# Designing a minibinder for an Alicyclobacillus DUF2493 domain-containing protein

Target sequence: MNIAIVGSRNYPNQDDIFWYINSLPIEDVVVSGGARGVDSYAETFARQRGMTVKVFHADWDKYGKSAGYRRNVDIVNYADKVVAFWDGKSKGTKHTIDIARKCGKPVDIYKPNGGDLHD

Starting binder: QLLYFLPKNEEEWEKLFKRLESFVKSPKAARYLYMVLAKEVDEKYKNGEISRDEYKEIRRALLKVIKKLVKRLQ

A model of the two together, with the target as the first chain:
Amino acid sequence: MNIAIVGSRNYPNQDDIFWYINSLPIEDVVVSGGARGVDSYAETFARQRGMTVKVFHADWDKYGKSAGYRRNVDIVNYADKVVAFWDGKSKGTKHTIDIARKCGKPVDIYKPNGGDLHD
Amino acid sequence: QLLYFLPKNEEEWEKLFKRLESFVKSPKAARYLYMVLAKEVDEKYKNGEISRDEYKEIRRALLKVIKKLVKRLQ
Repeated sequence: MNIAIVGSRNYPNQDDIFWYINSLPIEDVVVSGGARGVDSYAETFARQRGMTVKVFHADWDKYGKSAGYRRNVDIVNYADKVVAFWDGKSKGTKHTIDIARKCGKPVDIYKPNGGDLHD
Repeated sequence: QLLYFLPKNEEEWEKLFKRLESFVKSPKAARYLYMVLAKEVDEKYKNGEISRDEYKEIRRALLKVIKKLVKRLQ
């Protein structure tokens, strides 16, 4: 499966991303937007594991302010599933979640809890 | 190859880690051991030695047991 990993630039819990990446079958493809934070950690952990990584970069030179939006559409179109590590505030992450839902793609959302993963 | 027998469930992984506990004294060491064992499981799957369903259960069990160990060592 093509698994898009998206998230807030300042998401605090890197270990959440590490263990999520390690829960995937080795043949899954990690799809990323090339941003700092969640994207960068997901790329690093997937590559350490020997997984295929597909990165969609925003073309700021060609599209200016709309480049991030266009990249998020490309990510969702390529992905079978979207997994968001989201602080509840990041507008870029919300945008990708909204696109995925409109396209009928499954979305899982993980929020920071200061390392607390139980209720 | 670190494994004579491939642990197939949580109980078998727990037995393995119990035998290794004197060598694994930090969360960092536990994470490193996990990465070595996980790679061996991935290779057995890629080599056709185990089915995809077996692979997924073995990996799930490994992940669950190692996360408990890491938490205990913190």

All structures and binding changes here are computed, and none has been checked by measurement.

## Around the target's Glu27 and Trp19

Problem: What is the predicted net effect on binding of the binder substitutions Arg52Lys and Lys67Thr?

Solution: A large loss. In the starting design, our reference, helix 3 uses Arg52 to form a salt bridge with target Glu27 and Lys67 to rest against target Trp19. The mutant has no reliable pose, so its contacts cannot be read.

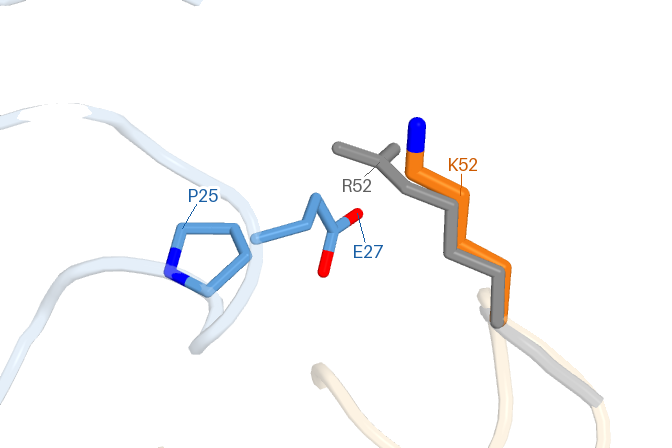
Arg52Lys near Pro25 and Glu27, overlaid on the earlier pose, with the old side chain gray, the new one orange and target residues blue. Each close-up shows one of several predicted models, with close polar atoms joined by dashes; the text goes by what most predictions agree on, which may be fewer bonds.

Problem: Is the Ala38Gly/Leu63Val mutant worth synthesizing for tighter binding?

Solution: Probably not; predicted binding is about unchanged. Binder position 38, on helix 2, has no lasting contact either way. Leu63, on helix 3, packs against target Trp19 and Ser23, which the shorter valine only grazes. New packing between binder Arg59 and target Arg49 may compensate.

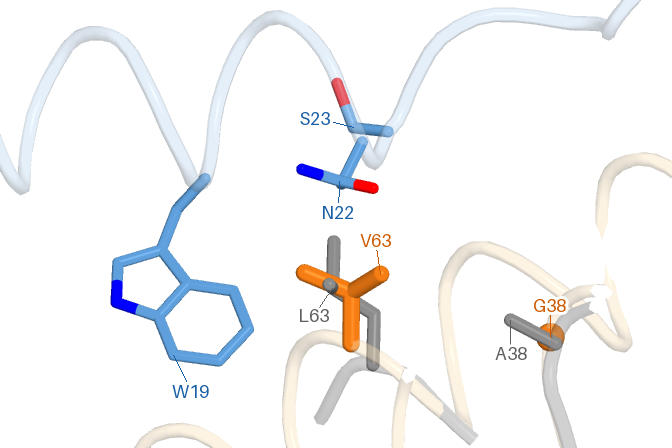
Leu63Val and Ala38Gly, with target Trp19, Asn22 and Ser23.

Problem: Do Asp42Tyr and Tyr45Leu weaken predicted binding?

Solution: Yes, greatly, and no credible pose remains. Both original helix 2 residues touch target Ile26, while Asp42 pairs with target Arg49 and Tyr45 hydrogen-bonds to target Glu27. The replacements lack the charge and hydroxyl, respectively, for those bonds.

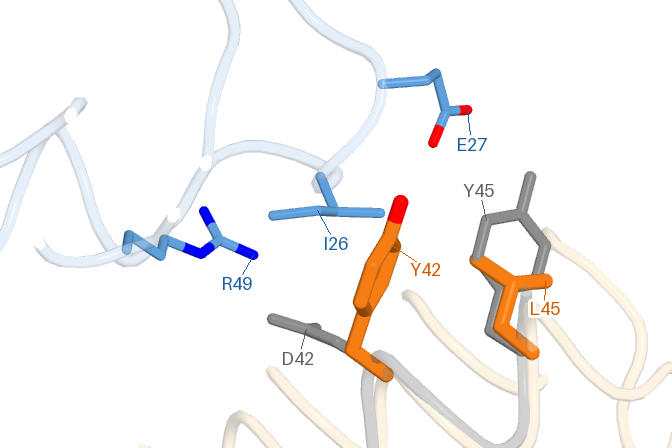
Asp42Tyr and Tyr45Leu on the earlier pose, with target Ile26, Glu27 and Arg49.

Problem: Is the Leu63Val/Lys67Gln mutant predicted to bind more tightly or loosely?

Solution: More loosely. Valine again makes only glancing contact, while Gln67 still lies against target Trp19. Since Leu63Val was tolerated earlier, suspicion falls on losing lysine, whose charge can favor an aromatic ring.

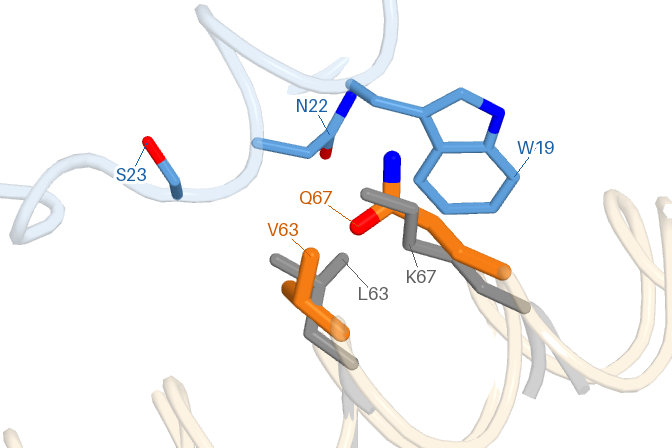
Leu63Val and Lys67Gln, with target Trp19, Asn22 and Ser23.

Problem: Are Arg31Gln and Arg52Asn expected to increase affinity?

Solution: No, a decrease is expected. Binder Arg31, on helix 2, pairs with target Asp15; glutamine merely packs against target Phe18 and Trp19. Asn52 scarcely reaches target Glu27. Losing both salt bridges is the likely cost.

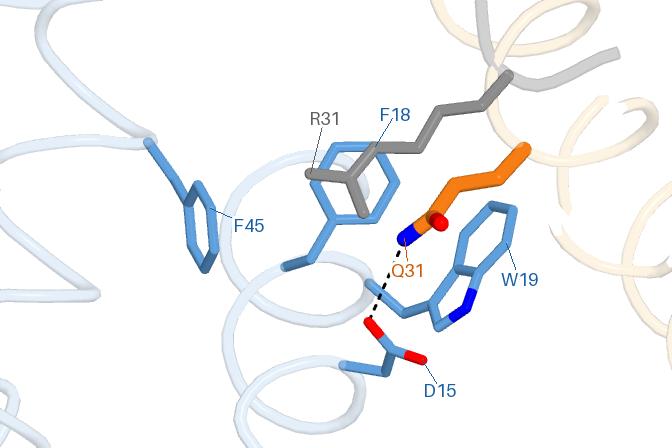
Arg31Gln, with target Asp15, Phe18 and Trp19.

## The face around Phe18 and Trp19

Problem: Would the Val36Ile/Val70Met mutant be a stronger or weaker candidate?

Solution: Stronger, by prediction, and it becomes the reference. On helix 3, Val70 only brushes target Trp19, whereas the longer, flexible methionine settles against it. That plausibly explains the gain, though Val36Ile, which makes no stable contact from helix 2, could contribute indirectly.

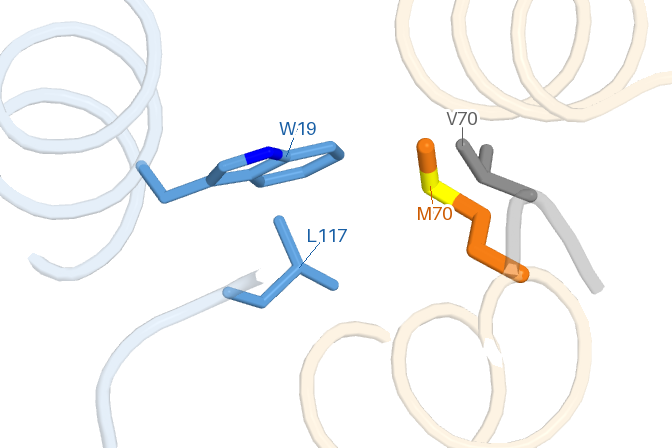
Val70Met, with target Trp19 and Leu117.

Problem: What net effect is predicted for Leu63Gln?

Solution: A large gain, making this the new reference. Glutamine keeps leucine's packing against target Trp19 and Ser23, and its amide adds a hydrogen bond to the Trp19 backbone. That bond appears to outweigh one lost between binder Tyr34 and target Asn22.

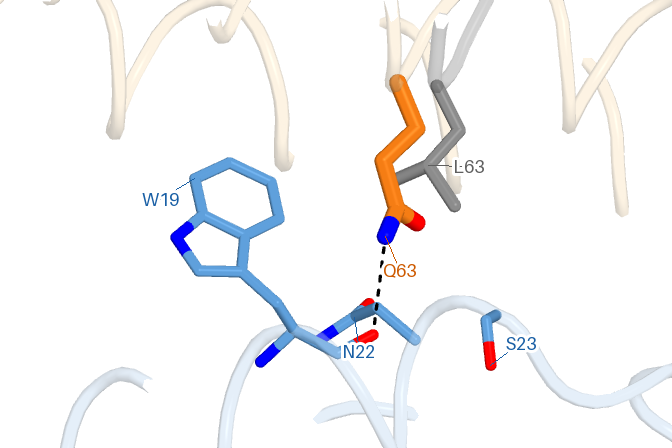
Leu63Gln, with target Trp19, Asn22 and Ser23.

Problem: Is the Met35Gln/Tyr45Gly mutant worth making?

Solution: No, it is predicted to bind far worse. Gln35, on helix 2, retains methionine's contact with target Phe18. Glycine, however, gives up all of Tyr45's contacts with target Ile26 and Glu27 and can destabilize a helix, making it the likelier cause.

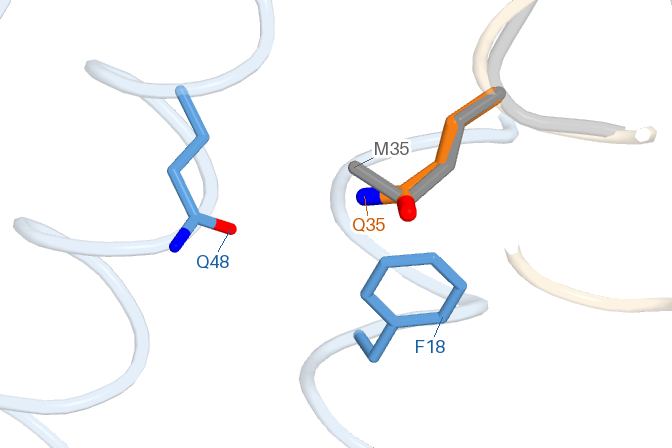
Met35Gln, with target Phe18 and Gln48.

## The target's loop and neighboring helices

Problem: Do Tyr55Trp and Lys67Arg make a weaker binder?

Solution: Yes, much weaker in the model. Binder Tyr55, on helix 3, hydrogen-bonds to target Arg49 and the Ile26 backbone; tryptophan keeps only its packing against target Pro25. Arg67 still touches target Trp19, but binder Gln63 loses its backbone bond. The bulkier ring may unsettle the fit.

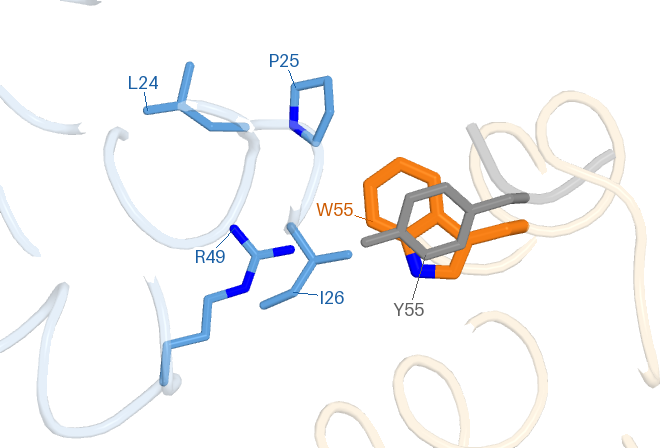
Tyr55Trp, with target Pro25, Ile26 and Arg49.

Problem: Is the Met35Glu/Asp42Thr mutant a tighter or looser binder?

Solution: Far looser, the prediction says, with no dependable pose. Glutamate puts a charge where methionine met target Phe18, and threonine cannot replace aspartate's salt bridge to target Arg49. Either could be responsible.

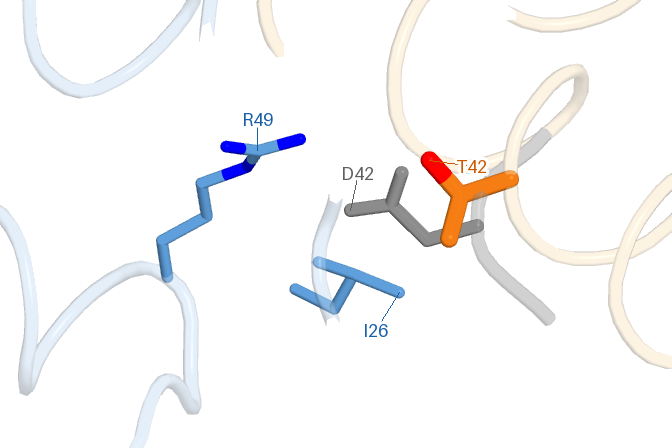
Asp42Thr, with target Ile26 and Arg49.

Problem: Are Tyr34Glu and Asp42Glu expected to raise affinity?

Solution: No, a steep fall is expected, and the pose becomes uncertain. Binder Tyr34, on helix 2, covers target Phe18, Trp19 and Asn22, a largely aromatic patch probably ill suited to a carboxylate. Glu42 preserves the charge but lengthens the side chain, which may also matter.

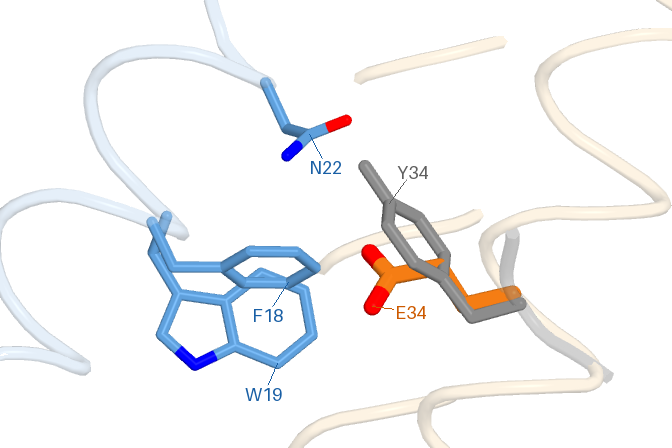
Tyr34Glu on the earlier pose, with target Phe18, Trp19 and Asn22.

Problem: Would Tyr55Phe give a stronger or weaker candidate?

Solution: Weaker, by prediction. Phenylalanine packs against target Ile26 but has no hydroxyl to bond with its backbone or with target Arg49. A new hydrogen bond from binder Arg59 to target Asn22 apparently cannot make up the difference.

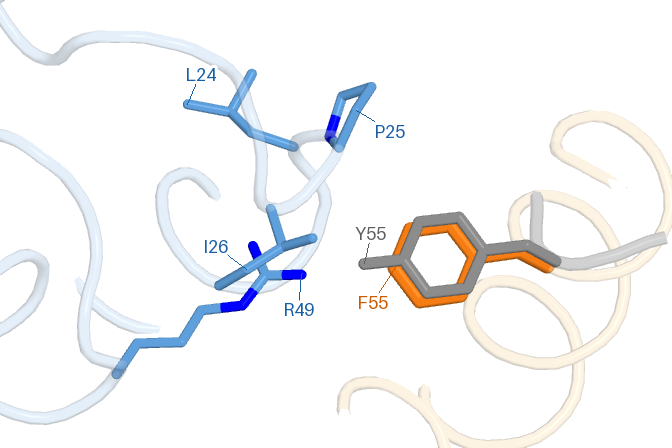
Tyr55Phe, with target Pro25, Ile26 and Arg49.

Problem: What is the computed net effect of Arg52Ile and Gln63Glu?

Solution: A large loss. Isoleucine forfeits the salt bridge to target Glu27. Glutamate resembles glutamine in shape but cannot donate a hydrogen bond to the target's Trp19 backbone, and it only skims that residue. Both losses probably count.

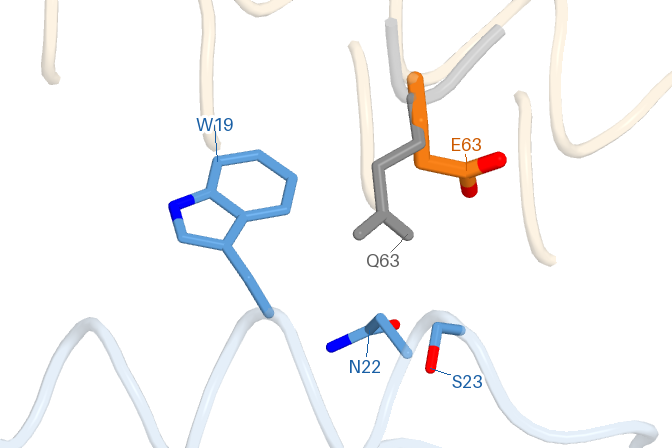
Gln63Glu, with target Trp19, Asn22 and Ser23.

## The tyrosines of binder helix 2

Problem: Is the Tyr34Phe/Tyr45Lys mutant worth synthesizing?

Solution: No, predicted binding is much worse. Phe34 preserves the packing against target Phe18, Trp19 and Asn22. Lys45, despite its complementary charge, hardly meets target Glu27 and leaves target Ile26. Binder Tyr55 also loses contacts with the target's loop.

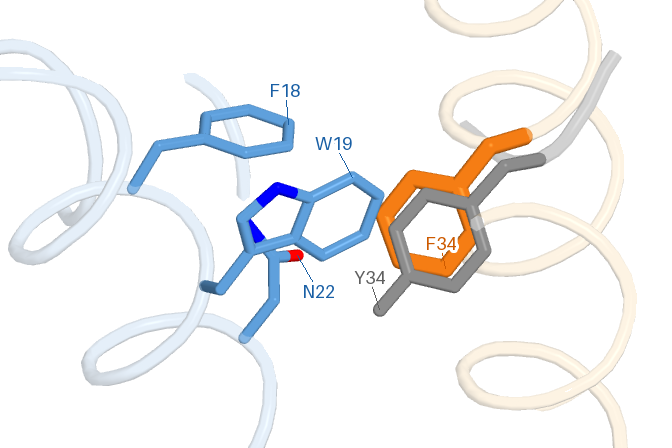
Tyr34Phe, with target Phe18, Trp19 and Asn22.

Problem: Does Tyr34Phe alone weaken binding?

Solution: No, predicted binding is essentially unchanged, and the reference keeps tyrosine. The ring covers the same target residues, so its hydroxyl seems dispensable. This points to Tyr45Lys as the source of the previous loss.

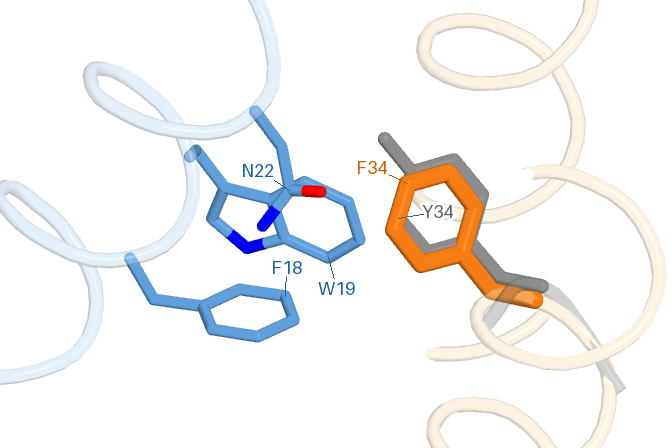
Tyr34Phe, with target Phe18, Trp19 and Asn22.

## In and around the binder's contact helices

Problem: Is the Arg19Lys/Leu33Phe mutant predicted to be tighter or looser?

Solution: Neither; it roughly matches the reference. These binder positions, on helices 1 and 2, have no persistent target contact before or after. Binder Met35 slips off target Phe18 without evident cost.

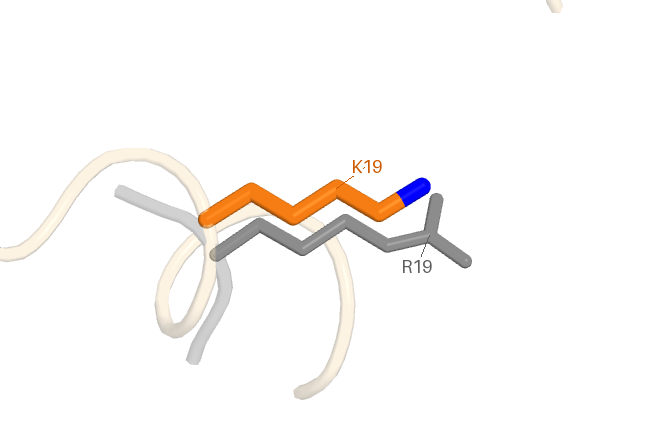
Arg19Lys, with no target residue close enough to draw.

Problem: Are Arg31Leu and Ile66Pro expected to increase affinity?

Solution: No, a large decrease is expected, along with a different pose. Leu31 touches target Trp19 but loses arginine's salt bridge to target Asp15. Ile66 packs against that same tryptophan, whereas proline only grazes target Ser23 and may distort binder helix 3.

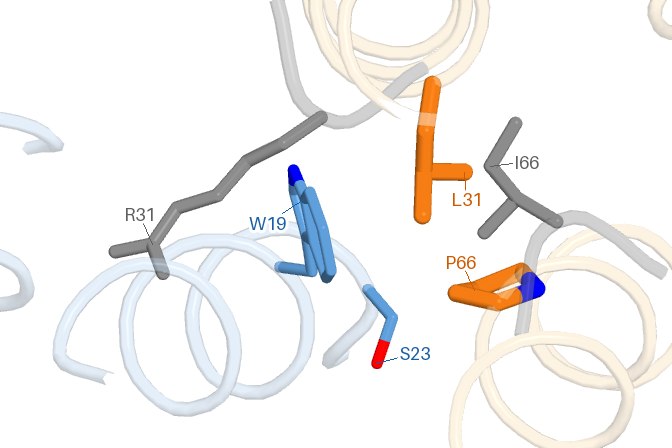
Arg31Leu and Ile66Pro, with target Trp19 and Ser23 and the old binder overlaid on the new pose.

Problem: Would the Lys39Ala/Lys56Leu mutant be a stronger or weaker candidate?

Solution: Stronger in the model, so it becomes the reference. Neither lysine holds a target contact, nor does Ala39 on helix 2. Leu56, on helix 3, now packs against the nonpolar ring of target Pro25, the likeliest source of the gain, although it is not tested alone.

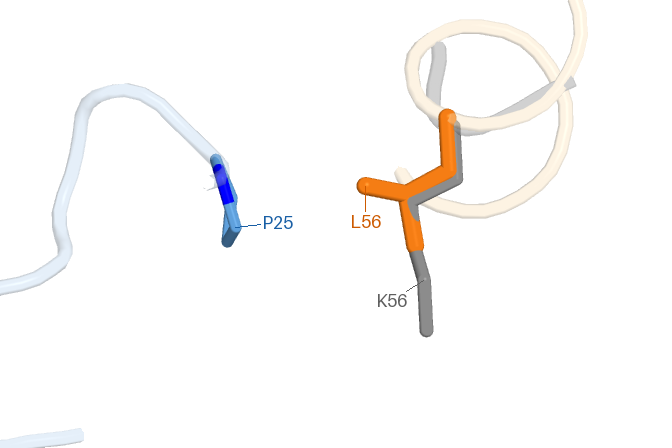
Lys56Leu, with target Pro25.

Problem: What net effect is predicted for Arg52Lys with Arg59Tyr?

Solution: A large loss, with no trustworthy pose. Binder Arg59, on helix 3, sits near the like charge of target Arg49 but also hydrogen-bonds to the target's Asn22 backbone. Tyrosine may disrupt that bond, and lysine may pair less well with target Glu27. Their effects cannot be separated.

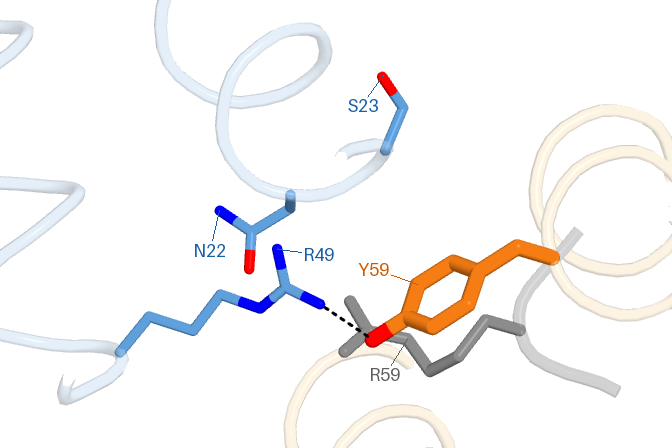
Arg59Tyr, with target Asn22, Ser23 and Arg49.

## The whole interface

The best design carries Val36Ile, Lys39Ala, Lys56Leu, Leu63Gln and Val70Met. It has a confidently modelled interface and is predicted to bind far better than the start.

Final binder: QLLYFLPKNEEEWEKLFKRLESFVKSPKAARYLYMILAAEVDEKYKNGEISRDEYLEIRRALQKVIKKLMKRLQ

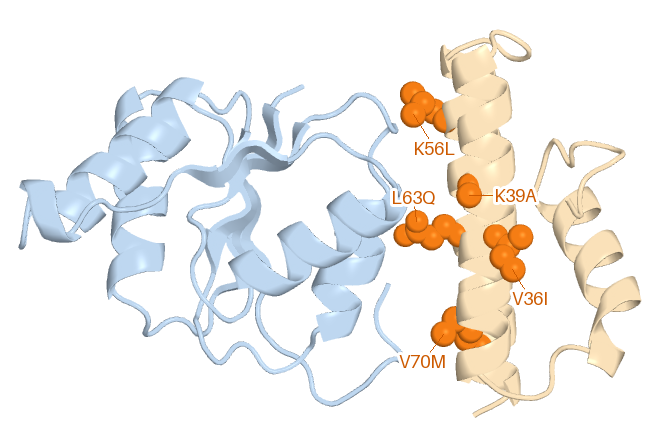
The final complex, with the target pale blue, the binder pale orange and side chains that differ from the start as orange spheres.

The predictions favor covering the target's Phe18 and Trp19 with an aromatic ring at binder position 34, supported by Met35, Ile66, Lys67 and Met70. At position 63 they favor glutamine, which both packs and bonds to the Trp19 backbone, the clearest gain from a single substitution.

At the target's Pro25–Glu27 loop, they favor leucine at binder position 56 and tyrosines at 45 and 55, with the hydroxyl mattering at 55. They also favor keeping binder Arg31, Asp42 and Arg52 opposite target Asp15, Arg49 and Glu27, and Arg59 by the Asn22 backbone, though these were only changed in pairs.

On the same paired evidence, avoid acidic side chains against the aromatic patch, glycine or proline at helical contact positions, and tryptophan at 55. Even swaps that preserve charge deserve caution at the salt bridges.